# Reshaping a minibinder for a CAP domain-containing protein

Let us start with the surface that the binder covered. On our target, a CAP domain-containing protein from a Verrucomicrobiota bacterium, it was a largely nonpolar patch of helix and strand, bordered by a proline-rich loop and a few charged side chains. The binder, 66 residues long, laid its first helix across this patch and its second along the edge.

Here is the target: MTFLERTRRNYAGSDRLMPGGIRLFTHEGVRAVDQAIRFLRRARPLPPLALSPGLCSAAADYCREQAGGAAGHHGCDGSDPGSRITGYGVVAQDWAENIAYGQRSARAIVMALIIDDGVRGRGHRRNIFNRNYNAVGAADGPHARYGTVCSIDFVSGCAEGRFVRAESKFANSF

And here is the starting design: MRRLYNANGEIMTPEEREERRERLIRNLYRVINALREELEAEPTAEEREHDREDELDALFDALEAQ

Predicted starting complex, target first:
């Protein structure tokens, strides 16, 4: 909450004012920040997600494949988040993936995904606060185009194990 | 893009990069769950130091990208 309250003070129209005199363009200006603040004030507590080593491994593979400058949810081999997750032995009913570029601190990454500027439906925010997910994994790495990439995977119905389900479920992710 | 540098301005060793990754994952997990549970996540002294380093790195990368 404090991070968002400080962030909202650093806008000039659609520009977010950053350290060193840098201006970042935003699609919605401070309105996206204020909407995120209102959402967090109204949110009901959710159970904590379990940290899954398999999801972390899947996220790390994705980040390694993206390091050359590619973007999006598909790997160079055509894989989607579900196939990567299954490849590391995570058995899940449903999954989602958040990808963030150009940010390095955990707080900045998470808050940017919750602000979700310019994204109708706030899909990244909804993934973080989805009641049906019970496990999370993440990784980061260098990225030739944006400096860094961070991938965060969520699943529902997760059992960390050697069981592989026959089919993956559709992802509600970007 | 470019090799990561430590607080002394030297190229990170593989061990330093892995340690930074583990720290980020731990901190992401903590921040996400603090927000889900509606706990006030106060940054530790260690987190504040790493956030400053990461903010400087992000600024540097933004200047290079623009």
């Amino acid at each position: 909450m404090t991070f968002l309250e400080r962030t909202r003070r650093n806008y000039a129209g659609s520009d977010r004012l950053m350290p060193g005199g840098i201006r970042l363009f935003t699609h919605e200006g401070v309105r996206a920040v204020d909407q995120a603040i209102r959402f967090l004030r109204r949110a009901r507590p959710l159970p904590p997600l379990a940290l899954s080593p398999g999801l972390c491994s899947a996220a790390a593979d994705y980040c390694r494949e993206q390091a050359g400058g590619a973007a999006g949810h598909h790997g160079c081999d055509g894989s989607d988040p579900g196939s990567r997750i299954t490849g590391y032995g995570v058995v899940a009913q449903d999954w989602a993936e958040n990808i963030a570029y150009g940010q390095r601190s955990a707080r900045a990454i998470v808050m940017a995904l919750i602000i979700d500027d310019g994204v109708r439906g706030r899909g990244h925010r909804r993934n973080i606060f989805n009641r049906n997910y019970n496990a999370v994994g993440a990784a980061d790495g260098p990225h030739a185009r944006y400096g860094t990439v961070c991938s965060i995977d969520f699943v529902s119905g997760c059992a960390e194990g050697r069981f592989v389900r026959a089919e993956s479920k559709f992802a509600n992710s970007f | 893009m470019r090799r990561l540098y430590n607080a002394n301005g030297e190229i990170m060793t593989p061990e330093e990069r892995e340690e930074r990754r583990e720290r980020l994952i731990r901190n992401l997990y903590r921040v996400i769950n603090a927000l889900r549970e509606e706990l006030e996540a106060e940054p530790t002294a260690e987190e504040r130091e790493h956030d400053r380093e990461d903010e400087l790195d992000a600024l540097f990368d933004a200047l290079e990208a623009q």

All the structures and outcomes you will hear about came from computed predictions, and none from a measurement at the bench. A script chose each substitution and made it in the best design so far, which I will call the incumbent.

## Arginine 21 to lysine

With arginine 21 changed to lysine, the binder was predicted to hold the target about as firmly as before. On the first helix, Arg21 had formed a salt bridge with the target's Asp140, whereas lysine only grazed that residue. Lysine kept the positive charge but had less reach, and the full bridge appeared dispensable. The starting design remained the incumbent.

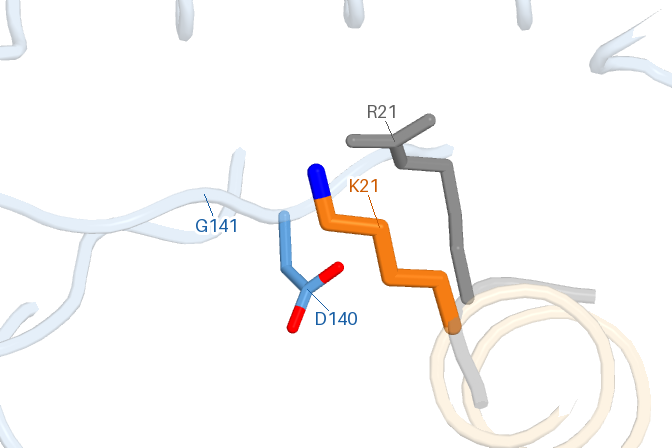
Arginine 21 to lysine beside the target's Asp140 and Gly141, with the old side chain in gray, the new one in orange and target residues in blue. Throughout, dashed lines are the polar contacts of just the one model drawn; the description keeps to bonds found in a majority of the models.

## Glutamate 37 to alanine

In the glutamate 37 to alanine mutant, the predicted bond with the target was about as strong as the incumbent's. Glu37, late in the first helix, had rested against the target's Pro48. Alanine gave that up and merely brushed the target's Pro45 and Leu46. Either the proline contact was worth little, or alanine's comfort in a helix made up for it. The incumbent stayed.

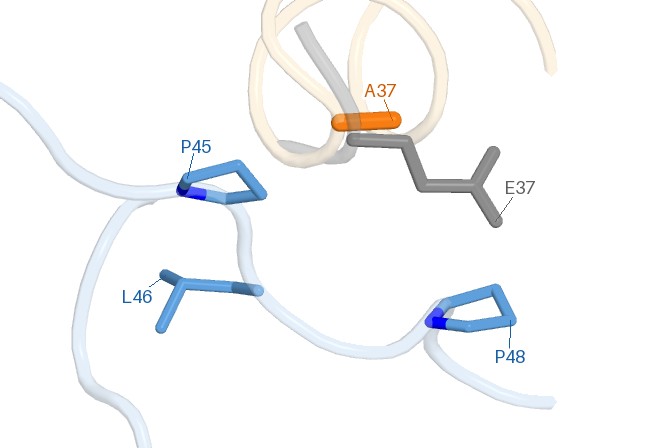
Glutamate 37 to alanine, with the target's Pro45, Leu46 and Pro48.

## Glutamate 40 to aspartate

For glutamate 40 to aspartate, the prediction was an improvement. Glu40, in the loop between the binder's helices, had made no lasting contact. Aspartate settled against the target's Met1 and Thr2, hydrogen bonding to the Thr2 side chain and to the backbone of Thr2 and Phe3. Nearby, the binder's Val31 gained the target's Phe3, Ile32 gained its Ile152, and Leu39 its Pro45.

Why might a shorter side chain do more? Aspartate is well suited to accepting hydrogen bonds from the exposed backbone amides at the start of a helix, and the target offered such a site here. This mutant became the incumbent.

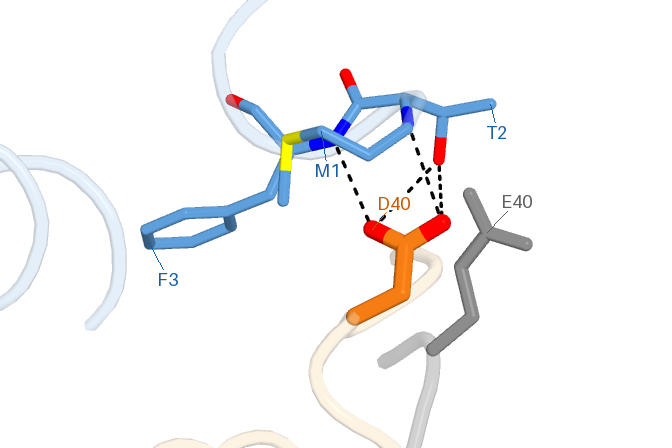
Glutamate 40 to aspartate by the target's Met1, Thr2 and Phe3, with the old binder laid onto the new pose.

## Glutamate 37 to aspartate

With glutamate 37 changed to aspartate, the binder was predicted to grip the target less firmly. Like alanine, aspartate left the target's Pro48 and hardly reached Pro45 and Leu46, so that loss alone was an unlikely cause. This time, though, the binder's Val31 and Leu35 also came off the target's Phe3, and Leu35 met its Met111. Aspartate is a poor helix former and may have unsettled this end of the helix. We kept the incumbent.

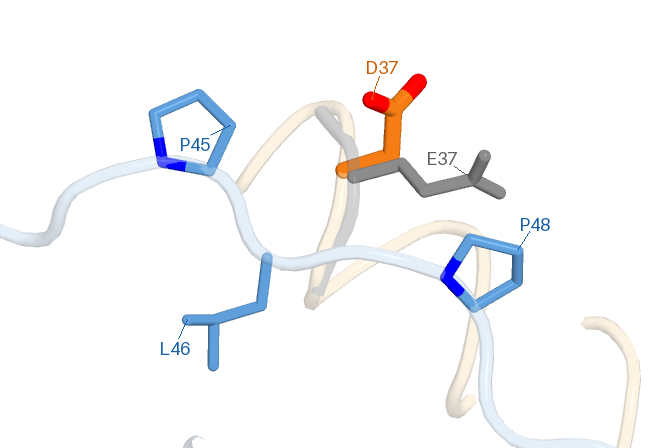
Glutamate 37 to aspartate, with the target's Pro45, Leu46 and Pro48.

## Arginine 2 to tyrosine

In the arginine 2 to tyrosine mutant, the modelled bond matched the incumbent's fairly closely. Arg2, in the binder's opening loop, had no regular partner, while tyrosine leaned on the target's Ala144. A small contact made from a probably flexible tail seemed to buy little, and the substitution was not kept.

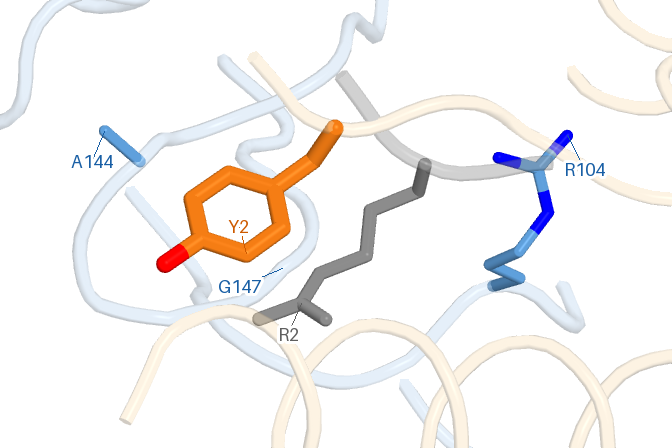
Arginine 2 to tyrosine, with the target's Arg104, Ala144 and Gly147.

## Leucine 59 to glutamate

Leucine 59 to glutamate came out as a neutral change in the prediction. On the second helix, Leu59 had lain against the target's Ile22, and glutamate lay against its Met18 and Pro19 instead. Trading a nonpolar side chain for a charged one at no clear cost suggested an exposed, peripheral position. The incumbent stood.

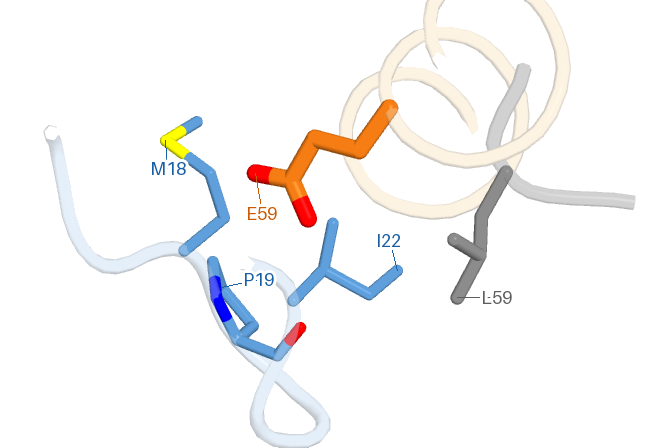
Leucine 59 to glutamate, with the target's Met18, Pro19 and Ile22.

## Arginine 36 to glutamate

With arginine 36 changed to glutamate, the predicted hold on the target was far weaker. Consider what Arg36 had been doing near the end of the first helix. It had nestled against the target's Leu46 and Leu49, bonded backbone to backbone with Leu46, and hydrogen bonded to the backbone of Pro47, Ile128 and Asn130.

With glutamate, the binder could not be placed reliably at all. Backbone carbonyls need hydrogen bond donors, which arginine supplies and a carboxylate lacks, so the substitution probably removed an anchor. The incumbent kept its arginine.

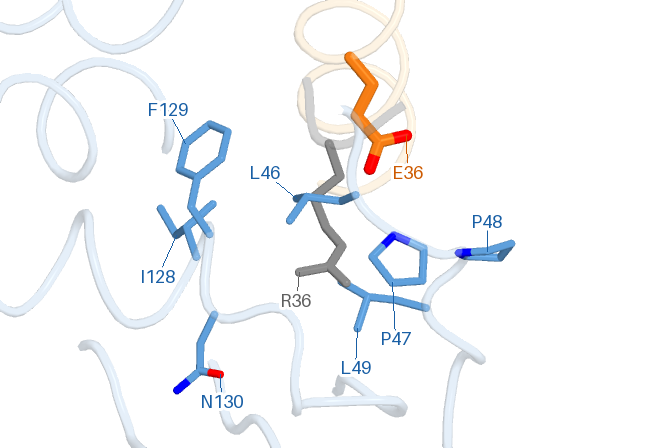
Arginine 36 to glutamate, with the target's Leu46 to Leu49 and Ile128 to Asn130.

## Glutamate 42 to arginine

In the glutamate 42 to arginine mutant, the computed bond was much weaker than the incumbent's. Glu42, in the connecting loop, had only skimmed the target's Thr2 and Arg107, and arginine found no stable partner. The larger changes were on the binder's first helix, where Val31 lost the target's Phe3 and Leu35 exchanged Phe3 and Ile114 for Met111. Removing an acid near the target's Arg107 may have shifted the loop and the packing beside it. The incumbent was unchanged.

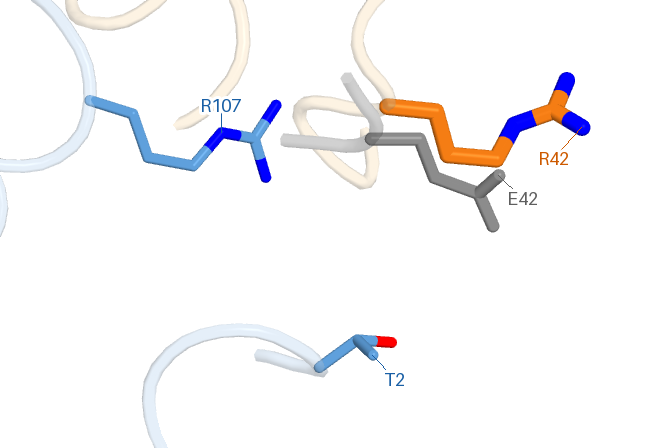
Glutamate 42 to arginine, with the target's Thr2 and Arg107.

## Histidine 50 to phenylalanine

The predicted verdict on histidine 50 to phenylalanine was an improvement. His50, on the second helix, had not engaged the target consistently, whereas phenylalanine sat against the target's Ser105, a contact that the binder's Asp51 gave up. The salt bridge to the target's Arg104 passed from the binder's Asp61 to Asp54, and the binder's Met1 reached the target's Pro142. The less polar ring may have seated the helix better along this edge. This became the new incumbent.

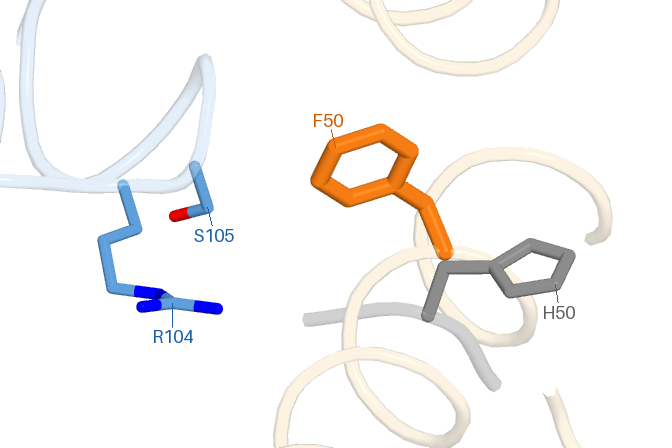
Histidine 50 to phenylalanine, with the target's Arg104 and Ser105.

## Alanine 58 to glutamine

With alanine 58 changed to glutamine, the binder was expected to hold the target more firmly. Ala58, farther along the second helix, had no steady contact, but glutamine extended to lie against the target's Arg104. A long, flexible, polar side chain plausibly suited an exposed arginine, covering some of it without bringing a like charge. Gln58 joined Asp40 and Phe50 in the incumbent.

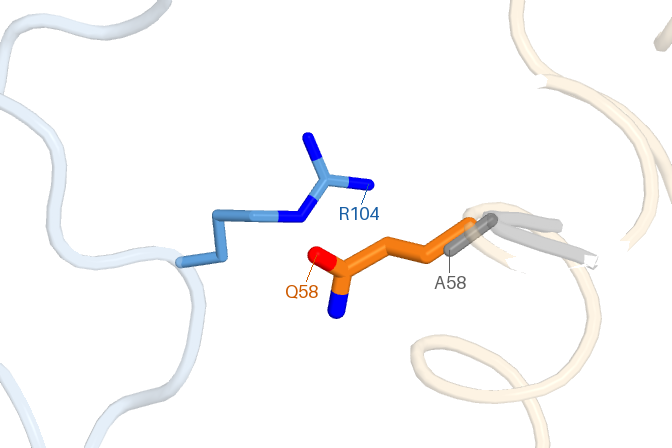
Alanine 58 to glutamine, with the target's Arg104.

## Tyrosine 29 to histidine

In the tyrosine 29 to histidine mutant, the predicted bond was roughly as strong as the incumbent's. Tyr29, in the middle of the first helix, had hydrogen bonded to the backbone of the target's Leu49 and touched Ala50, Leu51 and Val136. Histidine kept the hydrogen bond and Leu51 but let go of the rest, while the binder's Ile25 also reached Leu51. A smaller ring that could still make that bond seemed to suffice. The incumbent retained tyrosine.

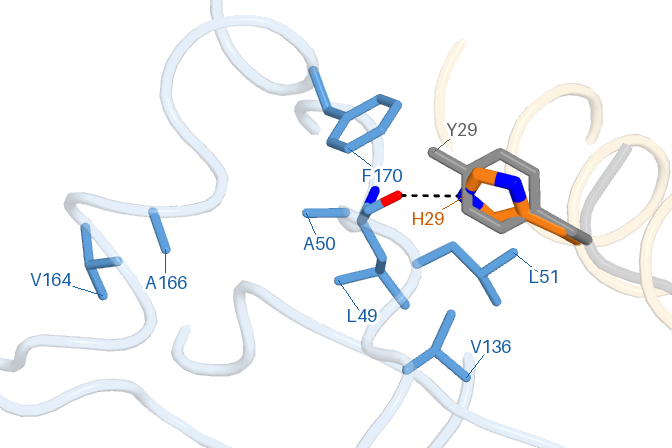
Tyrosine 29 to histidine, with target residues including Leu49, Ala50, Leu51 and Val136.

## Glutamate 42 to glycine

Glutamate 42 to glycine was, in the prediction, a large setback. By now the binder's Glu42 was hydrogen bonding to the target's Thr2. Glycine lost that bond and made a backbone one to the target's Arg107. Just as with arginine, the binder's Val31 and Leu35 left the target's Phe3, and Leu35 traded Ile114 for Met111.

Glycine carries no charge, so repulsion could not account for both results. More likely, glutamate itself helped hold the loop in a position that supported the packing on the target's Phe3. It stayed in the incumbent.

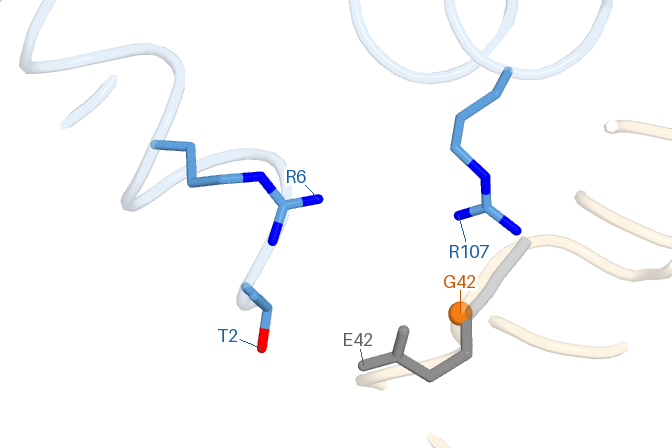
Glutamate 42 to glycine, with the target's Thr2, Arg6 and Arg107.

## Aspartate 51 to asparagine

With aspartate 51 changed to asparagine, the modelled grip was about the same. Both side chains, on the second helix, made only glancing contact with the target's Ser105. The binder's Glu47 picked up a salt bridge to the target's Arg107, with no evident net benefit. The charge at position 51 appeared optional, and the incumbent carried on.

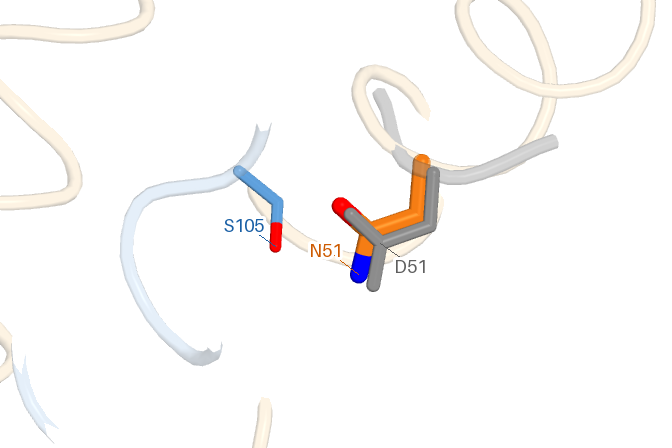
Aspartate 51 to asparagine, with the target's Ser105.

## Glutamine 58 to tyrosine

In the glutamine 58 to tyrosine mutant, the predicted bond was far weaker than the incumbent's. The binder's Gln58 had lain against the target's Arg104, but tyrosine met its Met18 and Ile22 instead. Distant contacts changed too: the binder's Met1 left the target's Pro142, and its Arg21 bonded to the backbone of the target's Asp140. Even alanine had been tolerable here, so the bulky ring probably did harm of its own by displacing the binder. We kept glutamine.

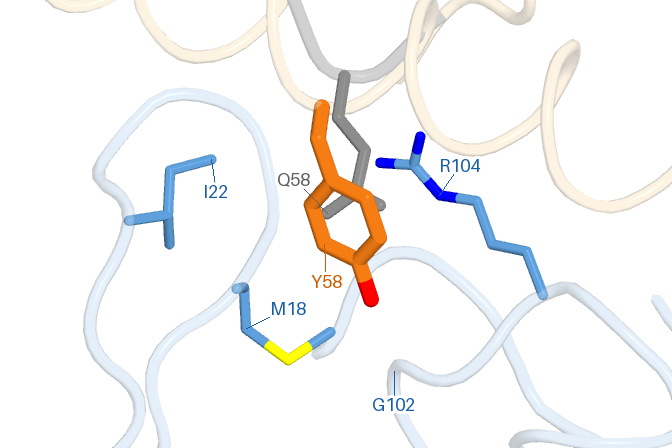
Glutamine 58 to tyrosine near the target's Met18, Ile22, Gly102 and Arg104, with the old binder laid onto the new pose.

## Leucine 28 to isoleucine

For leucine 28 to isoleucine, the computed result was neutral. On the first helix, Leu28 had fitted against the target's Ala106 and Ile109. Isoleucine kept only Ala106, and the binder's Phe50 slipped off the target's Ser105. A nonpolar side chain of the same size apparently served, although the contacts did not explain why those losses cost so little. The incumbent remained.

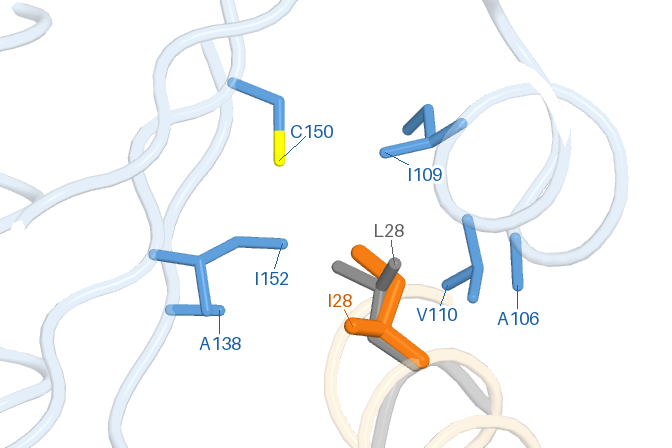
Leucine 28 to isoleucine, with target residues including Ala106, Ile109 and Val110.

## Arginine 36 to phenylalanine

With arginine 36 changed to phenylalanine, the binder was predicted to hold the target far less firmly. Arg36 had still been bonded to the backbone of the target's Pro47, Ile128 and Asn130, and with phenylalanine no trustworthy placement emerged. A ring might have suited the target's neighboring Leu46 and Leu49, but like glutamate it could not donate those hydrogen bonds. Arginine stayed.

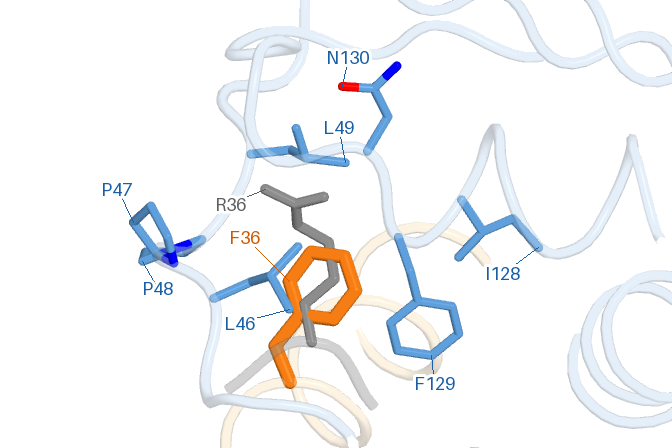
Arginine 36 to phenylalanine, with the target's Leu46 to Leu49 and Ile128 to Asn130.

## The design we ended with

The best design carried glutamate 40 to aspartate, histidine 50 to phenylalanine and alanine 58 to glutamine. It was predicted to bind far better than the starting design, and its interface was modelled with confidence.

Here is its sequence: MRRLYNANGEIMTPEEREERRERLIRNLYRVINALREELDAEPTAEEREFDREDELDQLFDALEAQ

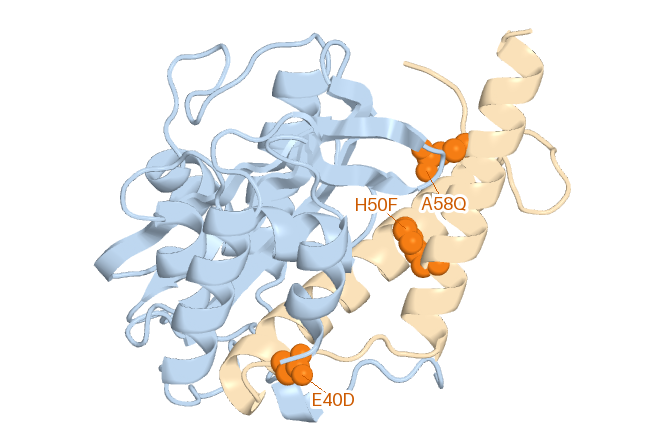
The whole final complex, with the target in pale blue, the binder in pale orange and the side chains that differ from the start as orange spheres.

## What this target wanted from a binder

So what did the predictions favor? First, they favored arginine at binder position 36, donating hydrogen bonds to the target's backbone. Beside it ran a nonpolar face of Leu24, Ile25, Leu28, Val31, Ile32 and Leu35, of which only position 28 was varied. In the connecting loop, they favored aspartate at 40 and glutamate at 42, both near the target's Thr2. On the second helix, they favored phenylalanine at 50, by the target's Ser105, and glutamine at 58, against its Arg104. Binder positions 2, 21, 28, 29, 51 and 59 each tolerated the one alternative tried, and 37 tolerated alanine.

The predictions argued against an acid or a nonpolar ring at 36, arginine or glycine at 42, aspartate at 37 and a bulky ring at 58. They also warned against disturbing the packing of the binder's Val31 and Leu35 on the target's Phe3, since every mutant that lost it was predicted to bind less well.